# Redesigning a minibinder against TssD

The binder covered a surface of TssD formed by a helix and an exposed β-strand, together with their adjoining loops. The target, from Enterobacterales, is the tube protein of the type VI secretion system, and the binder was a miniprotein of 92 residues. Every structure and outcome described here was computed, and none was measured.

Target sequence: MSDIIYMRVEGRSQNLLSQNASSFASIGNKYQIGHEDECYIYHVNSSAYRDLATNIGHMSLTKLIDRATPLLSLALSNEEELNIEMSFYRHTGTQSYELYFKTIFKKAYITQQNIAMGNDSAQSDIETLMVRYGDVTHKHVTANTHGYIVWSDKQKQD

Starting binder sequence: GDEKVLRVFGIMMDAAERLRKRGLEASFTQSKELVDGELRLAFLLVVESPHATYKLKVFVDGSDGVEADDIVAMFRRILDVEEAVAALNHHN

In silico complex, binder last:
């Protein structure tokens, strides 16, 4: 079973950065019907830990190079605050997928952007982002459970 | 501001793509670096050959005159030398 992961990115300055990121004009024959305004994500690694003074949330992801890529470069450069929503779909055992998990990162900032271009058939052109975030919400949609982490140390929360 | 960032981004994309067409793995990273107490935006181009890893750093605020053609030409010369050395040492 392999998951499908989509990412919606909204920024304070650029609004919907992921607009048309999975359209045909953006990623060609890998276009995603019904998810055109989301980035296609290969992998997400999210970690959080607590120490005595500071709670820090970090996330990294790999994605197709798409229409959002130069806008994400600007978001890094301008320290643009982002809201990032990840939607996880799993294979149902037939040729269909169901949404089973969501993760929402708020007060998120891109700290590094990497673009890797390979000529090896086993490695596609990929973009890797490193993200620091203030808030995260995890929701298991099918099991109807949820949890959240708010990094409130020295920060004002809503 | 944004124009200069997008210009350097485009240069890195162009250079990386052209180096990939020559059979290399190329990547670049944008991040902010602390240099003498100031955060400066930098692009780091990394090129992998069969024999070595090569790195080129470009700070956006010092990018005037940087062109993709010059970057590609520099790496082409480096790789030509690398291949020549490998041919001389071909004993397997």
């Amino acid at each position: 079973m392999s998951d499908i992961i989509y990412m919606r990115v909204e920024g304070r300055s650029q609004n919907l950065l992921s607009q048309n990121a999975s359209s045909f004009a953006s990623i060609g024959n890998k276009y995603q019907i019904g998810h055109e305004d989301e980035c296609y994500i290969y992998h997400v690694n999210s970690s959080a830990y607590r120490d005595l003074a500071t709670n820090i949330g970090h996330m990294s992801l790999t994605k197709l190079i798409d229409r959002a890529t130069p806008l994400l470069s600007l978001a890094l450069s301008n320290e643009e605050e982002l809201n990032i929503e990840m939607s996880f779909y799993r294979h149902t055992g037939t040729q269909s997928y169901e949404l089973y998990f969501k993760t929402i990162f708020k007060k998120a900032y891109i700290t590094q952007q990497n673009i890797a271009m390979g000529n090896d058939s086993a490695q596609s052109d990929i973009e890797t982002l490193m993200v620091r975030y203030g808030d995260v919400t995890h929701k298991h949609v099918t099991a109807n459970t949820h949890g959240y982490i708010v990094w409130s140390d020295k920060q004002k929360q809503d | 501001g944004d124009e200069k960032v997008l210009r350097v981004f485009g240069i890195m994309m162009d250079a990386a793509e052209r180096l990939r067409k020559r059979g290399l793995e190329a990547s670049f990273t944008q991040s902010k670096e602390l240099v003498d107490g100031e955060l400066r935006l930098a692009f780091l181009l990394v090129v992998e050959s069969p024999h070595a890893t090569y790195k080129l750093k470009v700070f956006v605020d010092g990018s005037d005159g940087v062109e993709a053609d010059d970057i590609v030409a520099m790496f082409r010369r480096i790789l030509d030398v690398e291949e020549a050395v490998a041919a001389l040492n071909h004993h397997n």

Initially, the binder's first helix lay against target T69, S73, L74 and S77 and reached across to I115 and M117. Its first strand paired with the target strand, binder A26, F28 and Q30 making backbone hydrogen bonds to M117, I115 and Q113. Binder R20 and K32 formed salt bridges with target D125 and E79. Each design was made from the best sequence so far, called the parent sequence, and compared with it.

## Q30L

Predicted binding of the target improved after Q30L. The glutamine, on the binder's first strand, had hydrogen-bonded to target S73 and Q113 and rested against L76. Leucine gave up the side-chain hydrogen bonds but packed against S73 and L76, leaving the backbone pairing with Q113 intact. Binder L6 also gained contact with target P70, while F9 lost S73. Nonpolar packing probably suited this partly hydrophobic site better than burying an amide. Q30L entered the parent sequence.

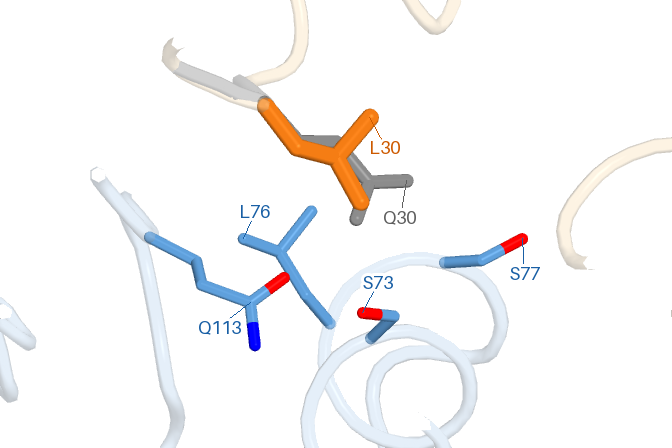
Q30L beside target S73, L76, S77 and Q113, with the old side chain in gray, the new one in orange and target residues in blue. The close-ups each come from a single predicted structure, whose polar contacts are dashed; the description keeps to bonds found in a majority of the models.

## L24I + F28R

As a result of L24I + F28R, much of the predicted affinity was lost. On the first strand, binder L24 had only grazed target N119, whereas F28 had packed against I115 and made backbone bonds to N114 and I115. The variant could not be docked reliably. A charge beside hydrophobic I115 was a plausible cause, although the two changes were not separated.

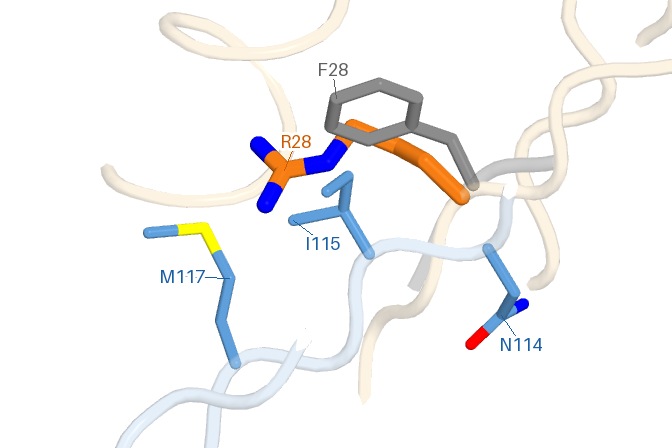
F28R, overlaid on the parent pose, with target N114, I115 and M117.

## R20M + K32F

For the binder carrying R20M + K32F, the modelled association was strongly disfavored relative to the parent sequence. Helical R20 had lain along target M117 to N119 and hydrogen-bonded to the G118 backbone. K32, on the first strand, had bonded to the S77 backbone and paired with E79. No dependable complex emerged, perhaps because neither nonpolar replacement could supply these polar interactions.

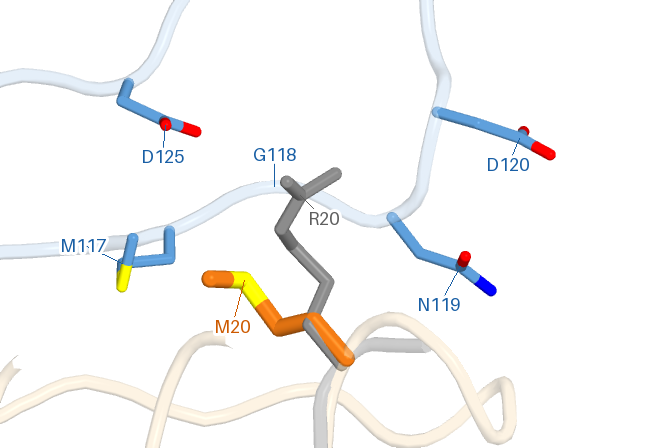
R20M, overlaid on the parent pose, with target M117, G118, N119, D120 and D125.

## F28N

As for F28N, the binder ended up binding worse in the prediction. Asparagine preserved the backbone pairing with target I115 but lost the packing against it and the backbone bond to N114. New contacts from binder F9 to P70 and M13 to I115 evidently did not compensate. This isolated change suggested that position 28 needed hydrophobic bulk as well as a paired backbone.

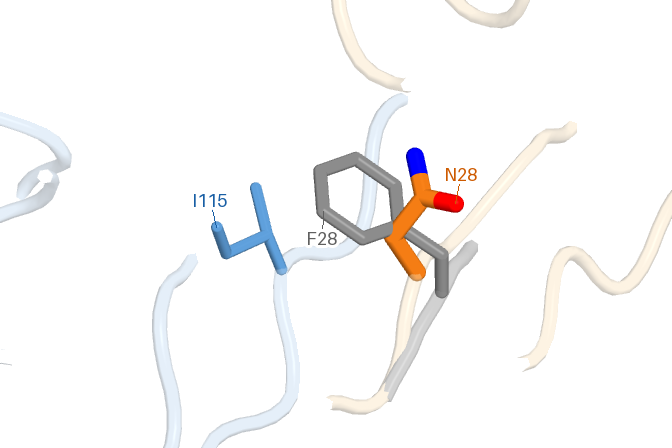
F28N beside target I115.

## L39E

The L39E variant seemed, by computation, to bind about as strongly as the parent sequence. L39, on the binder's second strand, had no persistent target contact. Glutamate placed a negative charge near target E79, but any repulsion appeared tolerable at this peripheral position. The change was not retained.

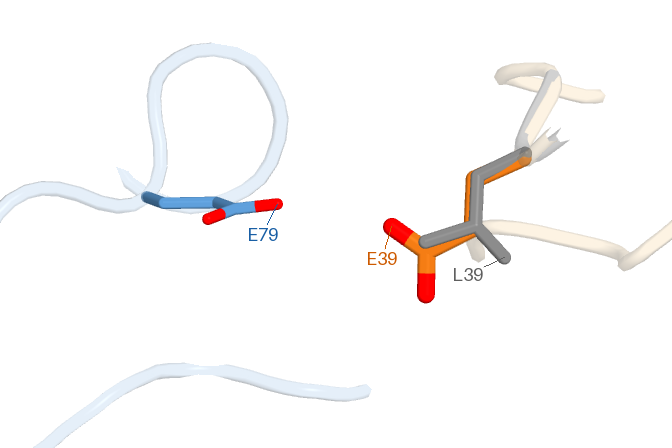
L39E near target E79.

## L41A

Predicted binding remained comparable after L41A. The leucine, also on the second strand, had packed against target S77, which alanine hardly reached. Binder V5 meanwhile gained contact with S73. The leucine's packing therefore seemed dispensable, but the parent sequence stayed as it was.

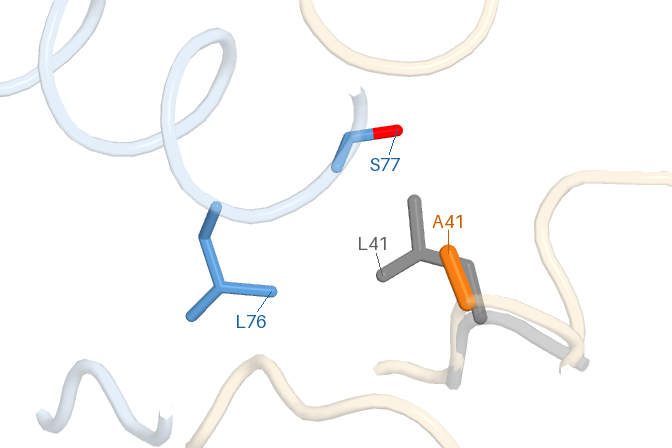
L41A beside target L76 and S77.

## F9L + E38K

As a result of F9L + E38K, predicted affinity was gained. In the binder's first helix, F9 had touched target T69 and I115, whereas the smaller leucine settled against P70. Position 38, on the second strand, made no lasting contact with either charge. A better fit at position 9 was plausible, but an indirect contribution from K38 could not be excluded. Both changes were carried forward.

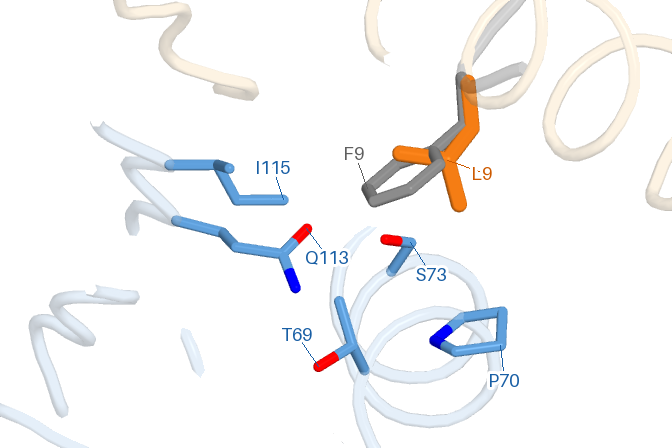
F9L among target T69, P70, S73, Q113 and I115.

## L30A + K32E

With L30A + K32E, the computed association was heavily disfavored relative to the parent sequence, and the binder found no convincing position. Alanine would have removed most of the packing against target S73 and L76. Glutamate would have replaced the salt bridge to E79 with like charges. Either change, or both, could have been responsible.

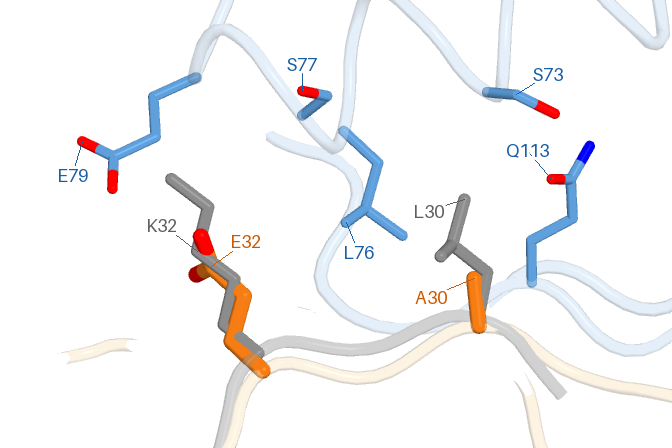
L30A + K32E, overlaid on the parent pose, with target S73, L76, S77, E79 and Q113.

## L41Q

As for L41Q, the binder was predicted to bind far worse. Glutamine kept the contact with target S77 and even added a hydrogen bond to it, so the contacts did not explain the decline. Since alanine had been tolerated in an earlier parent, the cost may have come from burying a polar group rather than from losing leucine.

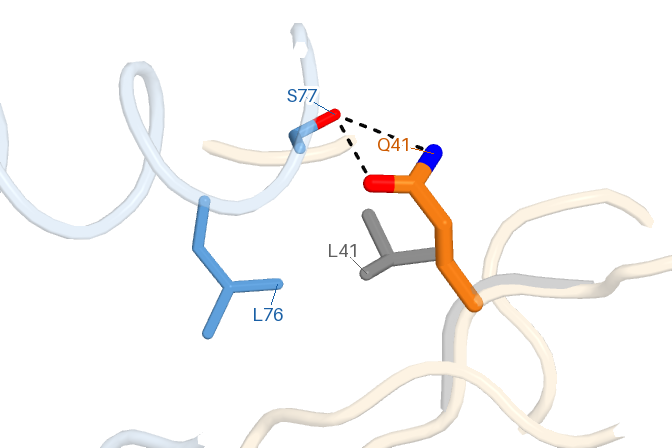
L41Q beside target L76 and S77.

## A26V + T29S

The A26V + T29S variant appeared in the model to bind more strongly than the parent sequence. Valine maintained the backbone pairing with target M117. Serine exchanged threonine's hydrogen bond to N114 for simple packing and kept the contact with Q112, which binder S31 now also touched. Valine's preference for β-strands may have steadied the paired strand, but neither change was tested alone. Both joined the parent sequence.

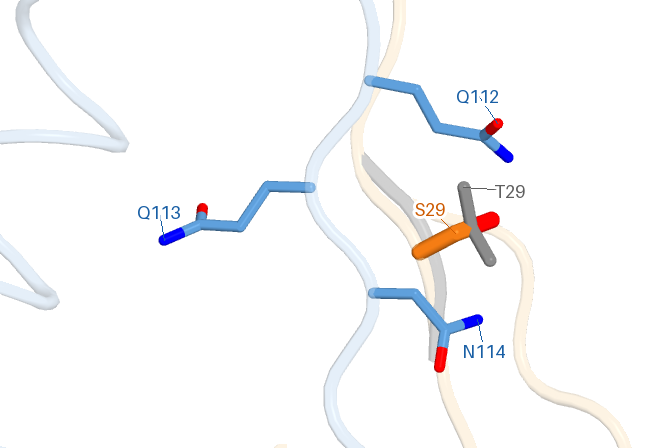
T29S beside target Q112, Q113 and N114.

## G23V

Predicted binding improved after G23V. This residue, in the loop before the binder's first strand, made a backbone hydrogen bond to target N119 both before and after. Its neighbors gained contacts: L24 paired with the N119 backbone, and E25 packed against G118 as R20 lost its packing there. Replacing flexible glycine probably favored a loop shape that extended the strand pairing. The change was kept.

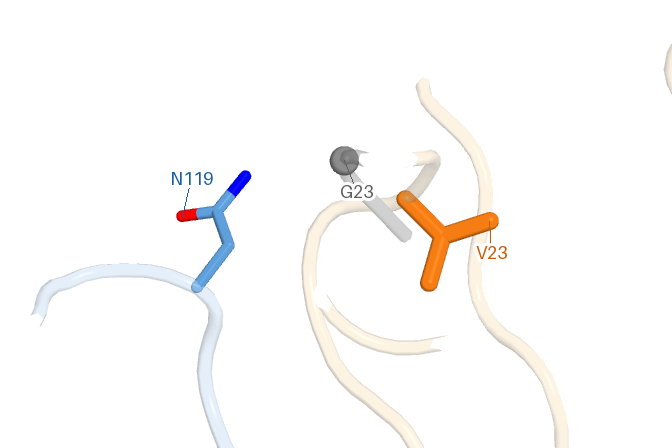
G23V beside target N119.

## K21Q

With K21Q, predicted affinity was neither gained nor lost. Both side chains, late in the binder's first helix, merely brushed target N119, so the positive charge apparently contributed little. Lysine remained in the parent sequence.

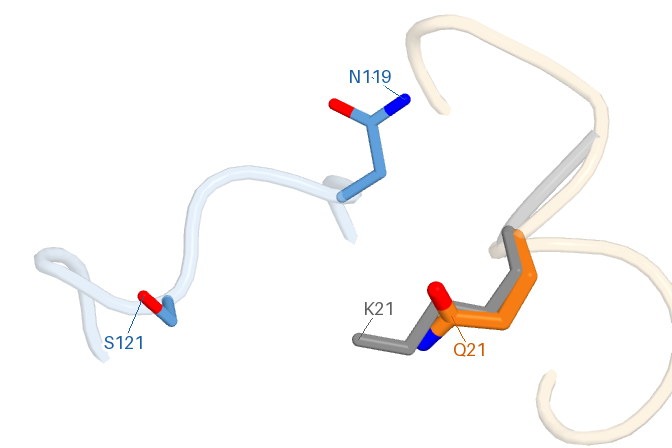
K21Q near target N119 and S121.

## A16F + F28D

For the binder carrying A16F + F28D, the modelled association was much less favorable than for the parent sequence, and no reliable arrangement was found. Helical A16 had fitted against target M117, where a large ring might have caused crowding. Aspartate at position 28 would have put a charge against I115. This agreed with the F28N result, although the blame could not be apportioned.

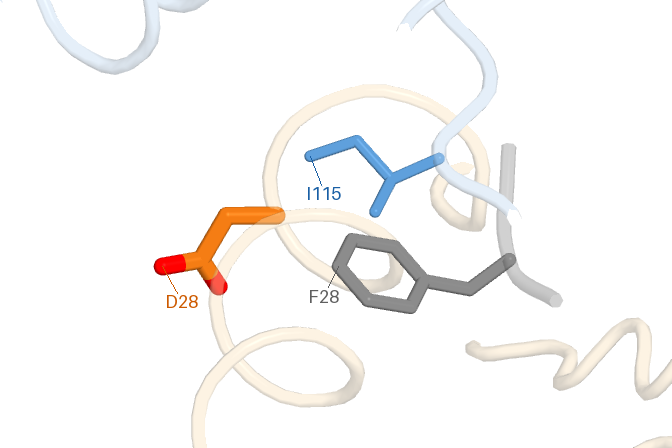
F28D, overlaid on the parent pose, with target I115.

## V5T + K21H

As for V5T + K21H, the binder was expected to bind about as well as before. Threonine, similar in shape to valine, preserved the first helix's packing against target L74 and added a hydrogen bond to S77. Histidine lost the marginal contact with N119. The new bond may only have repaid the cost of desolvating a hydroxyl. Neither change was adopted.

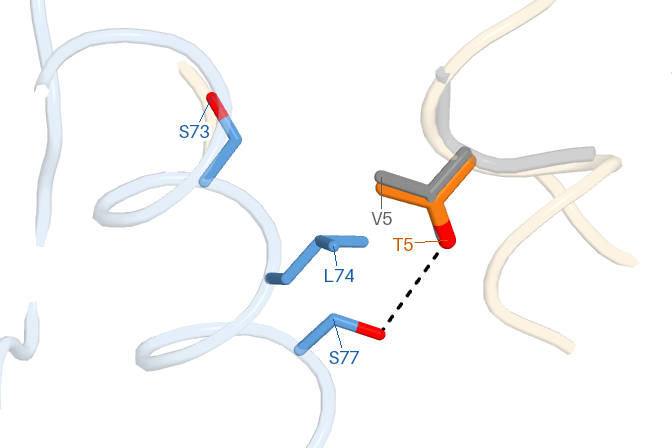
V5T beside target S73, L74 and S77.

## S27N + F28Q

The S27N + F28Q variant seemed, by computation, to bind far less strongly than the parent sequence. Binder S27 had rested on target A116 and F28 on I115, but the new complex could not be modelled with confidence. Loss of the aromatic ring was again a likely factor, although N27 may also have contributed.

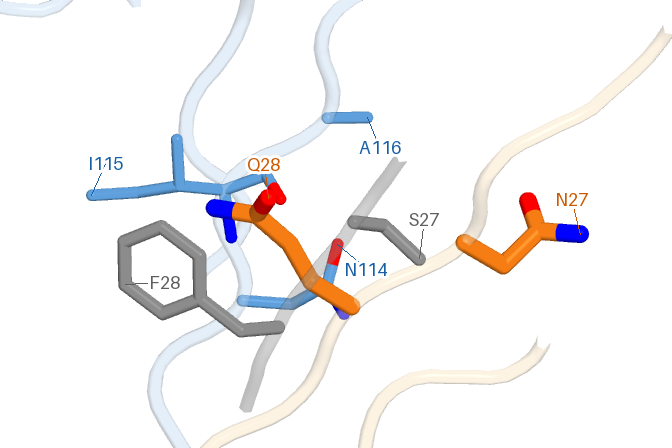
S27N + F28Q, overlaid on the parent pose, with target N114, I115 and A116.

## L9W

Predicted binding deteriorated sharply after L9W. Tryptophan retained the contact with target P70, added T69 and hydrogen-bonded to S73, while binder E17 reached M117. However, binder F28 lost its backbone bond to N114, and S29 its packing on Q112. The bulky indole may have disturbed the strand pairing, outweighing its own added contacts.

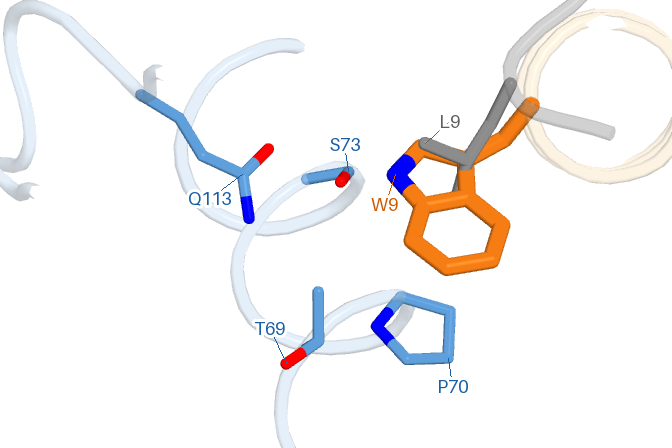
L9W among target T69, P70, S73 and Q113.

## The resulting design

The best design carried F9L + G23V + A26V + T29S + Q30L + E38K. It was predicted to bind far better than the starting binder, with a confidently modelled interface.

Final binder sequence: GDEKVLRVLGIMMDAAERLRKRVLEVSFSLSKELVDGKLRLAFLLVVESPHATYKLKVFVDGSDGVEADDIVAMFRRILDVEEAVAALNHHN

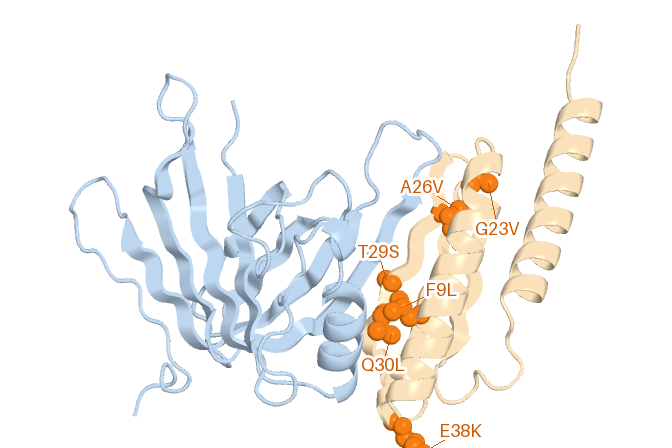
The final complex, with the target in pale blue, the binder in pale orange and side chains differing from the start as orange spheres.

## What the target asked of a binder

The predictions favored a binder strand paired along target Q113 to N119 through positions 24, 26, 28 and 30, with valine in the preceding loop. They favored hydrophobic side chains at the center: phenylalanine at 28 against I115 and leucine at 30 against S73 and L76. On the binder helix, V5, L6 and L9 covered target P70 and L74, while M13 and the small A16 met M117. Basic R20 and K32 complemented target D125 and E79, although they were only ever replaced alongside other changes.

Binder positions 21 and 39 tolerated the replacements tried, as did position 5 with threonine and position 41 with alanine. The predictions argued against polar or charged residues at 28, tryptophan at 9 and glutamine at 41, and less directly against bulk at 16 or an acid at 32. Overall, they favored well-fitted nonpolar packing and continuous backbone pairing over extra side-chain hydrogen bonds.